Engineer: The starting design is an 81-residue minibinder against a cupin domain-containing protein from Pseudomonadota.

The target: MSTQAGTILNGEGEVFANSHGSVERIVLHAGGSIARHNHPGQDVIVTVLSGGLDVVLDDGEKHPLYAGDTLAFNGRHYFAADATADTVAIHTTIRE

The binder: NNLSAAEEESEKQKSAKALMKIQLKELKENYAYLKEEGLDSPDSPEFQSFMEMLEEFAAAIMKNGGDPEILAEFMEFIAQI

Folding the sequences together gives this model.
């Protein structure tokens, strides 16, 4: 989507995408999860707006994210997460 | 409060479906990347991992009630692989 005058994007799901990447607004209830996946050829940025996520990269140790935290990683790594509370997060991908 | 409980369940169902739509889009992008890079063959570890993600997603659809819109889009995508 091209924005010549700007657009407020606050929907659930994919809120923005173009040839350089995408932004998704993810809403999870406590105990919900994001299945293990990766984004080869992209960088990934995850920001927690509210609630919390226990994140696992490449099946490693859990890393808790709280509201206000941002996690950035190379998309070759596999990402999975569990919501530790009712959570809203922004998931951004940027093509390398 | 029955109305509150019904509204809460409806919002959970909407959010679960929205997440599955994101995940399906991500699978499509993953496959497109593999094709572009010449990694879409059975010998490719990247393609093998992608096939595992497809299997996991299919199982997730069925665990979440087999939403007909998500399933139809998924089957259409599979047919193109």
């Amino acid at each position: 989507m091209s924005t010549q005058a700007g657009t407020i994007l606050n929907g659930e799901g994919e809120v923005f995408a173009n040839s350089h990447g995408s932004v998704e607004r993810i809403v999870l209830h406590a105990g919900g999860s994001i299945a293990r996946h990766n984004h080869p050829g992209q960088d990934v940025i995850v920001t927690v707006l509210s609630g919390g996520l226990d994140v696992v990269l490449d099946d490693g140790e859990k890393h808790p994210l709280y509201a206000g935290d941002t996690l950035a990683f190379n998309g070759r790594h596999y990402f999975a997460a569990d919501a530790t509370a009712d959570t809203v997060a922004i998931h951004t991908t940027i093509r390398e | 409060n029955n109305l509150s409980a019904a509204e809460e369940e409806s919002e959970k169902q909407k959010s679960a479906k929205a997440l599955m739509k994101i995940q399906l889009k991500e699978l499509k992008e993953n496959y497109a990347y593999l094709k572009e890079e010449g990694l879409d063959s059975p010998d490719s570890p990247e393609f093998q991992s992608f096939m595992e993600m497809l299997e996991e997603f299919a199982a997730a659809i069925m665990k979440n009630g087999g939403d007909p819109e998500i399933l139809a889009e998924f089957m259409e995508f599979i047919a193109q692989i």

How does it sit?

Analyst: Every structure and outcome here is computed, not measured. The binder's first helix makes most of the contacts: Lys12 meets target His29, Ser15 and Ala18 meet target Glu12, and Ile22 rests against target Gly13 and Glu24. Lys25 pairs with target Glu14 and Glu24, while Asn30 and Tyr33 engage the target loop from Asn38 to Gly41. From the second helix, Ser49 reaches target Tyr78 and Met53 target His37.

Engineer: The first step changes the binder, with arginine in place of Lys12 and alanine in place of Glu26. What do you expect for binding?

Analyst: It probably strengthens. Arg12 keeps the contact with target His29, and Ala26 removes a negative charge near target Glu24. Less repulsion may explain the gain, though neither change is isolated. Binder Leu19 also gains contact with target Ile26, while Lys25 loses its salt bridge to target Glu24. This becomes the parent, the best design so far.

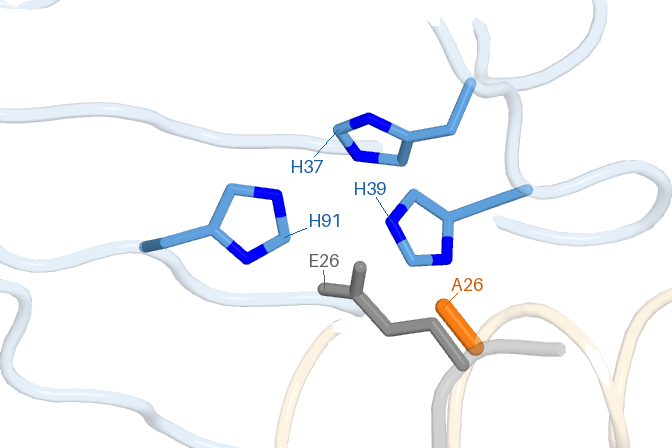
Alanine (orange) in place of Glu26 (gray), with target His37, His39 and His91 (blue). The close-ups each come from a single predicted structure, whose polar contacts are dashed; only those that persist from model to model count as bonds in the text.

Engineer: Leucine in place of Ser15, histidine in place of Ile22: better, worse or tie?

Analyst: Far worse, as predicted. Leu15 gives up the hydrogen bond to target Glu12. His22 reaches target His91 but leaves Gly13, so the polar ring may fit less snugly than isoleucine.

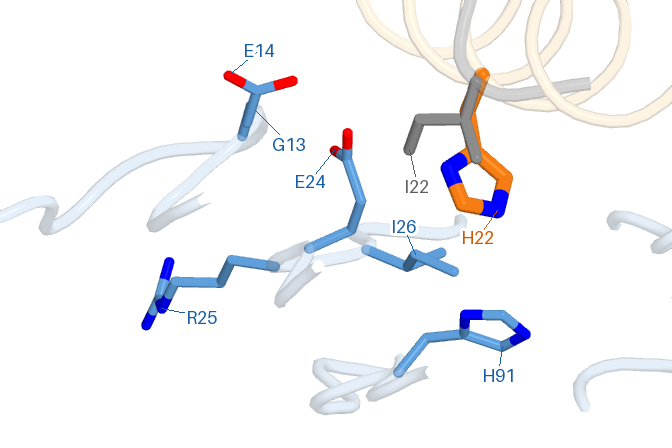
Histidine in place of Ile22, with target Gly13, Glu24 and His91.

Engineer: Are glutamine in place of Ala26 and aspartate in place of Ser49 tolerated?

Analyst: Yes, with predicted affinity about unchanged. Gln26 lies against target His37 and His39, and Asp49 hydrogen-bonds to target Tyr78. Lost contacts with target Pro40 and Tyr78, from binder Asn30 and Met53 respectively, may offset that. The parent stays.

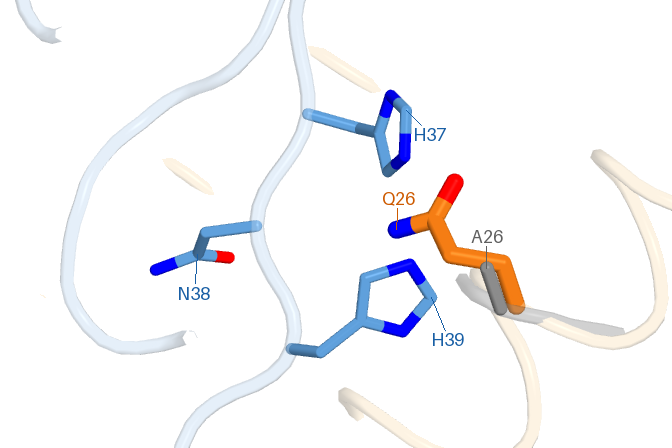
Glutamine in place of Ala26, with target His37, Asn38 and His39.

Engineer: With serine in place of Tyr33 and aspartate in place of Ser49, how well does it bind?

Analyst: Probably far less well, and no reliable bound arrangement emerges. Since Asp49 is tolerated in the previous pair, suspicion falls on losing the tyrosine ring that covers target Pro40 and Gly41.

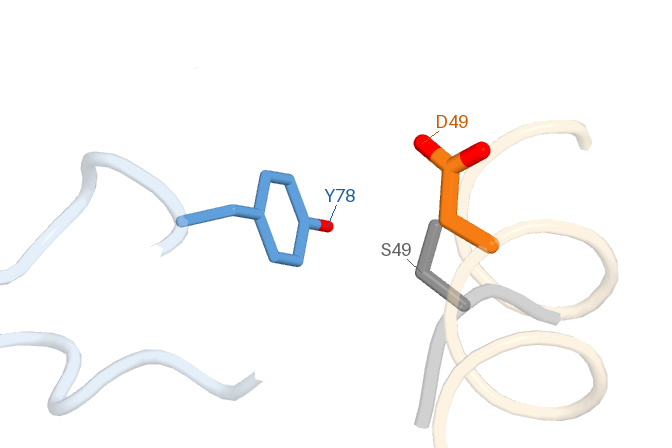
Aspartate in place of Ser49, with target Tyr78.

Engineer: How do glutamate in place of Lys25 and glutamine in place of Glu56 affect binding?

Analyst: They sharply erode predicted binding, and the binder's placement is again uncertain. In the parent, Lys25 pairs with target Glu14, so an acid there could be repelled. Glu56 only grazes target Arg36, and its share is unclear.

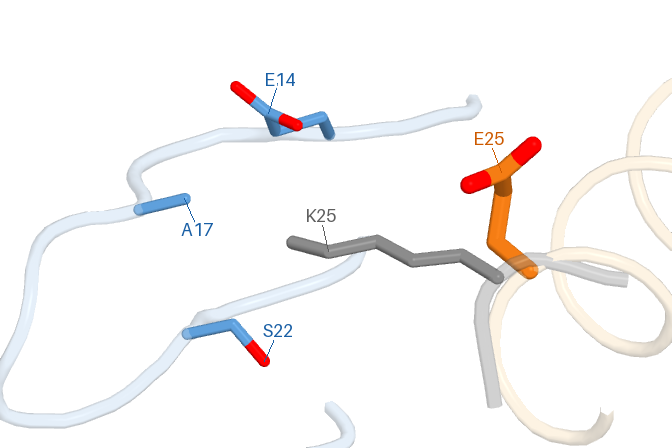
Glutamate in place of Lys25, with target Glu14, Ala17 and Ser22.

Engineer: Does affinity improve with leucine in place of Gln23 and asparagine in place of Lys25?

Analyst: No, predicted affinity is steady, and the parent stays. Leu23 gains contact with target His37, while Asn25 loses the salt bridge to target Glu14. Either these balance or that bridge is dispensable.

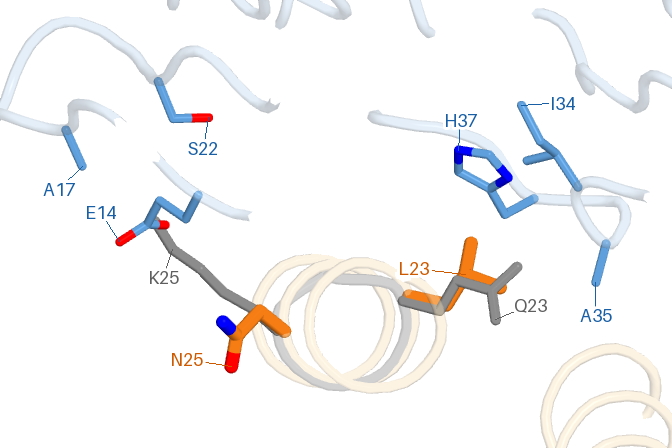
Leucine in place of Gln23 and asparagine in place of Lys25, with target Glu14, Ala35 and His37.

Engineer: What do you expect from arginine in place of Lys14 and histidine in place of Ala60?

Analyst: Probably stronger binding. Lys14 only brushes target Glu12, whereas arginine, with its longer reach, forms a salt bridge. On the second helix, His60 rests against target Ser33 and Ala35, where alanine makes no lasting contact. Either could help, and both enter the new parent.

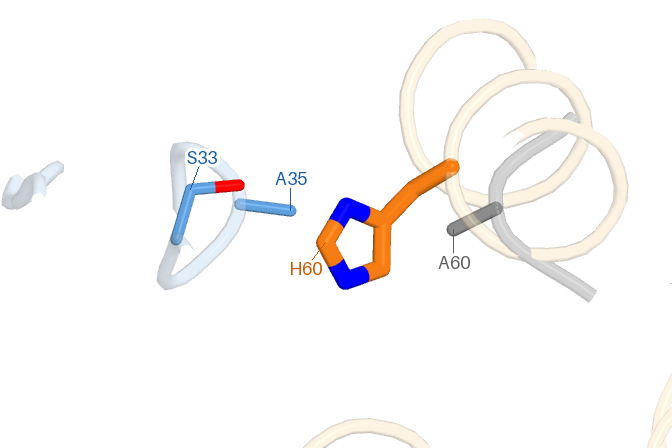
Histidine in place of Ala60, with target Ser33 and Ala35.

Engineer: Threonine in place of Leu19, histidine in place of Ile22: better, worse or tie?

Analyst: The prediction is worse. The shorter Thr19 only skims target Ile26 and Leu28, the hydrophobic patch leucine covers. His22 hydrogen-bonds to target Glu24 but loses Gly13. The new bond apparently cannot repay the lost packing.

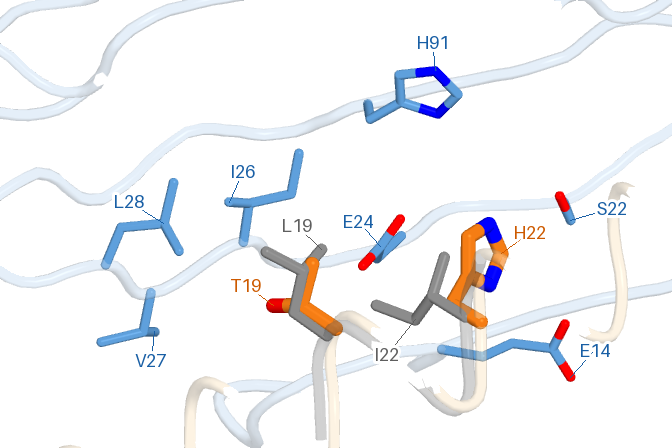
Threonine in place of Leu19 and histidine in place of Ile22, with target Glu24, Ile26 and Leu28.

Engineer: Are arginine in place of Glu11 and histidine in place of Ile22 tolerated?

Analyst: No, predicted affinity falls. Position 11 has little target contact either way, which points toward His22, again trading target Gly13 for a hydrogen bond to Glu24. Binder Lys25 also loses packing against target Glu14.

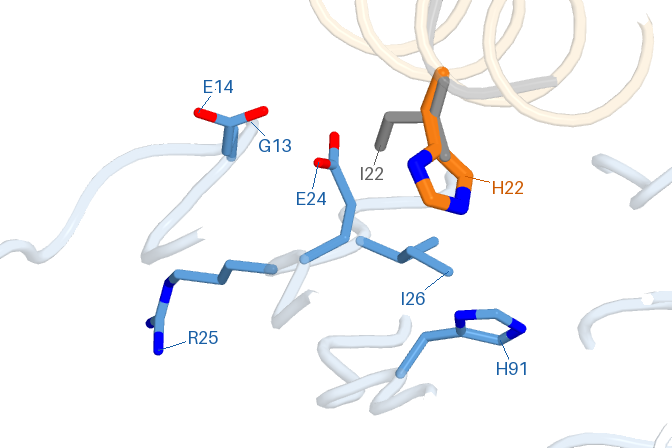
Histidine in place of Ile22, with target Gly13, Glu14 and Glu24.

Engineer: With lysine in place of Arg12 and leucine in place of Ser15, how well does it bind?

Analyst: Probably about as well, so the parent stays. Lysine still lies against target His29. Leu15 keeps contact with target Val27 without the hydrogen bond to Glu12. That bond looks optional here, which casts further suspicion on His22 in the earlier pairing with Leu15.

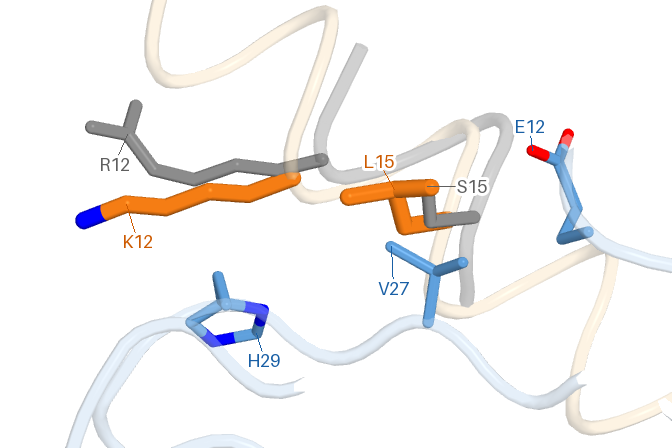
Lysine in place of Arg12 and leucine in place of Ser15, with target Glu12, Val27 and His29.

Engineer: How do histidine in place of Ile22 and alanine in place of Asn30 affect binding?

Analyst: They erode predicted binding. His22 makes the same trade as before. Ala30 still touches target Pro40 but cannot replace the amide's hydrogen bonds to the backbone and side chain of target Asn38. Either loss could matter.

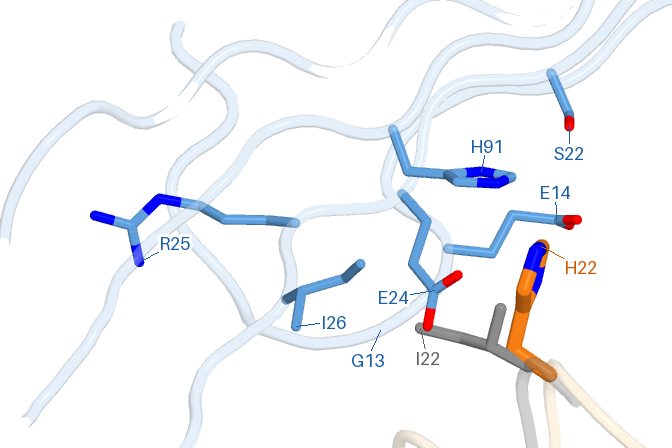
Histidine in place of Ile22, with target Gly13, Glu24 and Ile26.

Engineer: Does affinity improve with phenylalanine in place of Leu19 and threonine in place of Ile22?

Analyst: No, predicted affinity drops steeply. Phe19 keeps target Ile26 but swaps Leu28 for Ile34. The smaller Thr22 loses target Gly13, and binder Ser15 loses its hydrogen bond to target Glu12. Shape seems to matter here, beyond hydrophobicity.

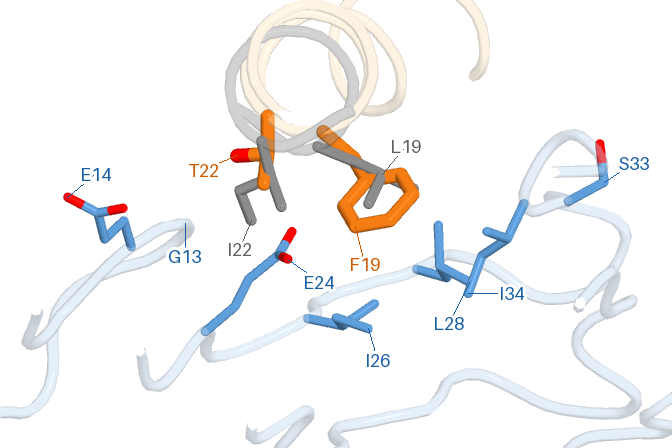
Phenylalanine in place of Leu19 and threonine in place of Ile22, with target Gly13, Ile26, Leu28 and Ile34.

Engineer: What do you expect from serine in place of Arg12 and phenylalanine in place of Gln23?

Analyst: Probably much weaker binding. Short Ser12 scarcely reaches target His29. Phe23 gains target Ala35 and His37, but its bulk may displace neighbors: binder Leu19 loses target Leu28, His60 loses target Ala35, and Glu56 loses the salt bridge it makes with target Arg36 in this parent.

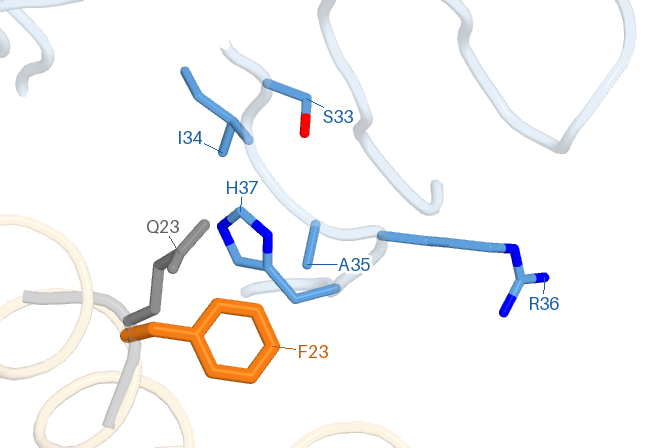
Phenylalanine in place of Gln23, with target Ala35, Arg36 and His37.

Engineer: Histidine in place of Ile22, isoleucine in place of Tyr33: better, worse or tie?

Analyst: Far worse, by prediction. His22 again loses target Gly13, and Ile33 keeps target Pro40 but not Gly41. As with serine there, the result suggests that a broad, flat ring suits this loop.

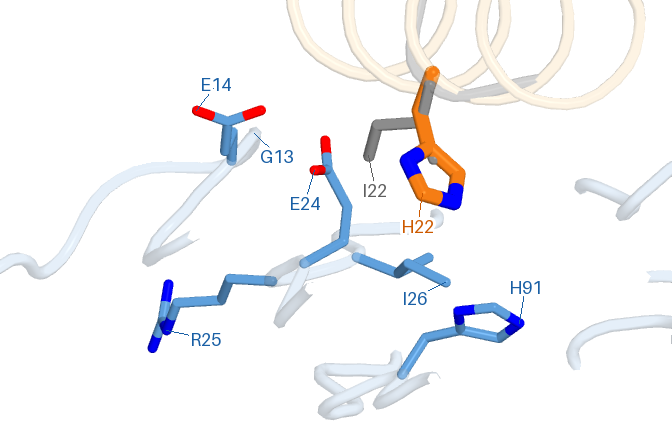
Histidine in place of Ile22, with target Gly13, Glu24 and His91.

Engineer: Are lysine in place of Arg14 and proline in place of Phe57 tolerated?

Analyst: No, much predicted affinity is lost. Lys14 forfeits the salt bridge to target Glu12. Phe57 hardly meets the target, but proline may distort the second helix. Consistent with a wider shift, binder Glu56 loses target Arg36, and Leu19 leaves its hydrophobic patch.

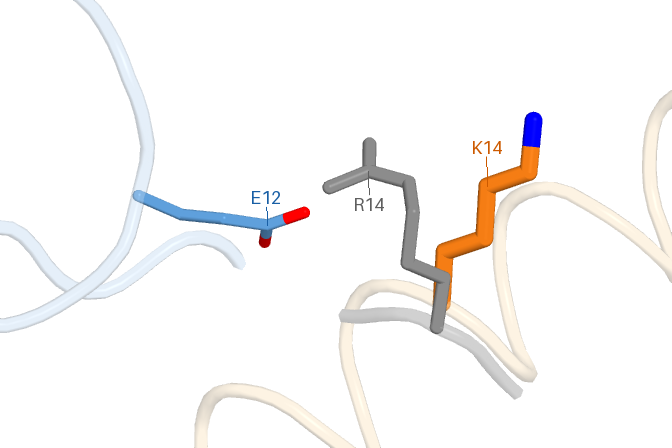
Lysine in place of Arg14, with target Glu12.

Engineer: With tyrosine in place of Leu19 and arginine in place of Glu29, how well does it bind?

Analyst: Probably far less well. Like phenylalanine, Tyr19 exchanges target Leu28 for Ile34, suggesting that rings fit poorly here. Position 29 only grazes the target either way, so contacts say little about its charge reversal.

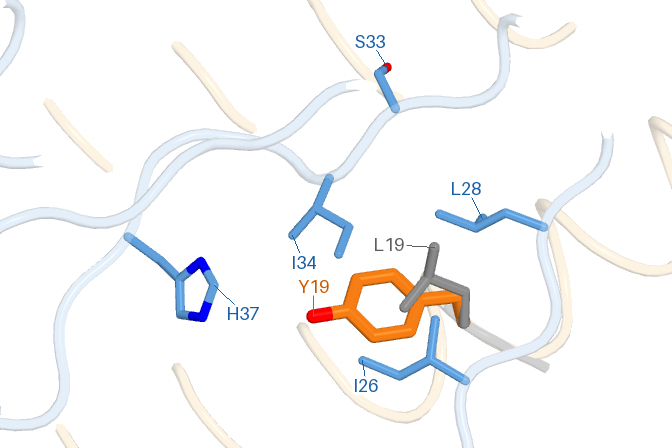
Tyrosine in place of Leu19, with target Ile26, Leu28 and Ile34.

Engineer: How do histidine in place of Arg14 and lysine in place of Glu56 affect binding?

Analyst: They severely erode predicted binding. His14 offers target Glu12 a hydrogen bond instead of a salt bridge, and Lys56 puts a positive charge beside target Arg36, turning attraction into likely repulsion.

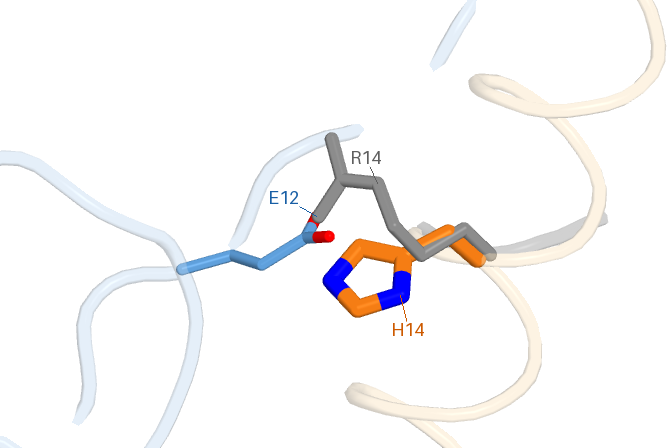
Histidine in place of Arg14, with target Glu12.

Engineer: Does affinity improve with glutamate in place of Arg14 and phenylalanine in place of Ala18?

Analyst: No, predicted affinity drops. Glu14 cannot pair with the target's acidic Glu12. Phe18 reaches target Gly13 while binder Ile22 loses it, perhaps through crowding.

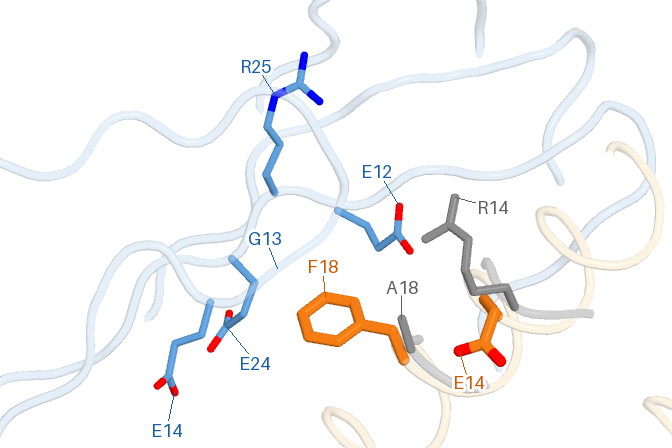
Glutamate in place of Arg14 and phenylalanine in place of Ala18, with target Glu12, Gly13 and Glu24.

Engineer: Which design is best overall?

Analyst: The parent carrying Arg12, Arg14, Ala26 and His60. It is predicted to bind far better than the start, with a confidently modelled interface.

Its sequence: NNLSAAEEESERQRSAKALMKIQLKALKENYAYLKEEGLDSPDSPEFQSFMEMLEEFAAHIMKNGGDPEILAEFMEFIAQI

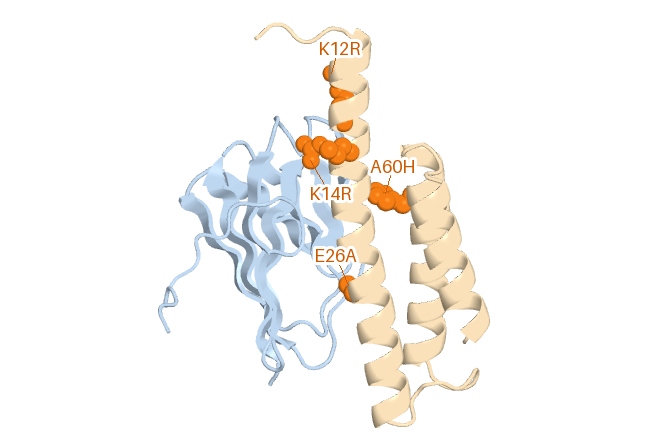
The final complex, with the target pale blue, the binder pale orange and side chains that differ from the start as orange spheres.

Engineer: What does this target want from a binder?

Analyst: The changes come in pairs, so individual roles are inferred. The predictions favor branched hydrophobic side chains at the center: Leu19 against target Ile26 and Leu28, and Ile22 against target Gly13 and Glu24. Around them, they favor arginine at binder position 14 for target Glu12, an acid at 56 for target Arg36, and an uncharged residue at 26 near target Glu24. Binder Tyr33 covers the target's Pro40 and Gly41, Asn30 hydrogen-bonds to its Asn38, and His60 extends the interface to its Ser33 and Ala35. Binder position 12 seems to need a long side chain, lysine or arginine, for target His29, while 15 and 49 allow some variation.

The predictions disfavor rings or threonine at binder position 19, histidine or threonine at 22, and losing the ring at 33. With less evidence, they also argue against bulky rings at 18 and 23, proline in the second helix, and like charges facing each other across the interface.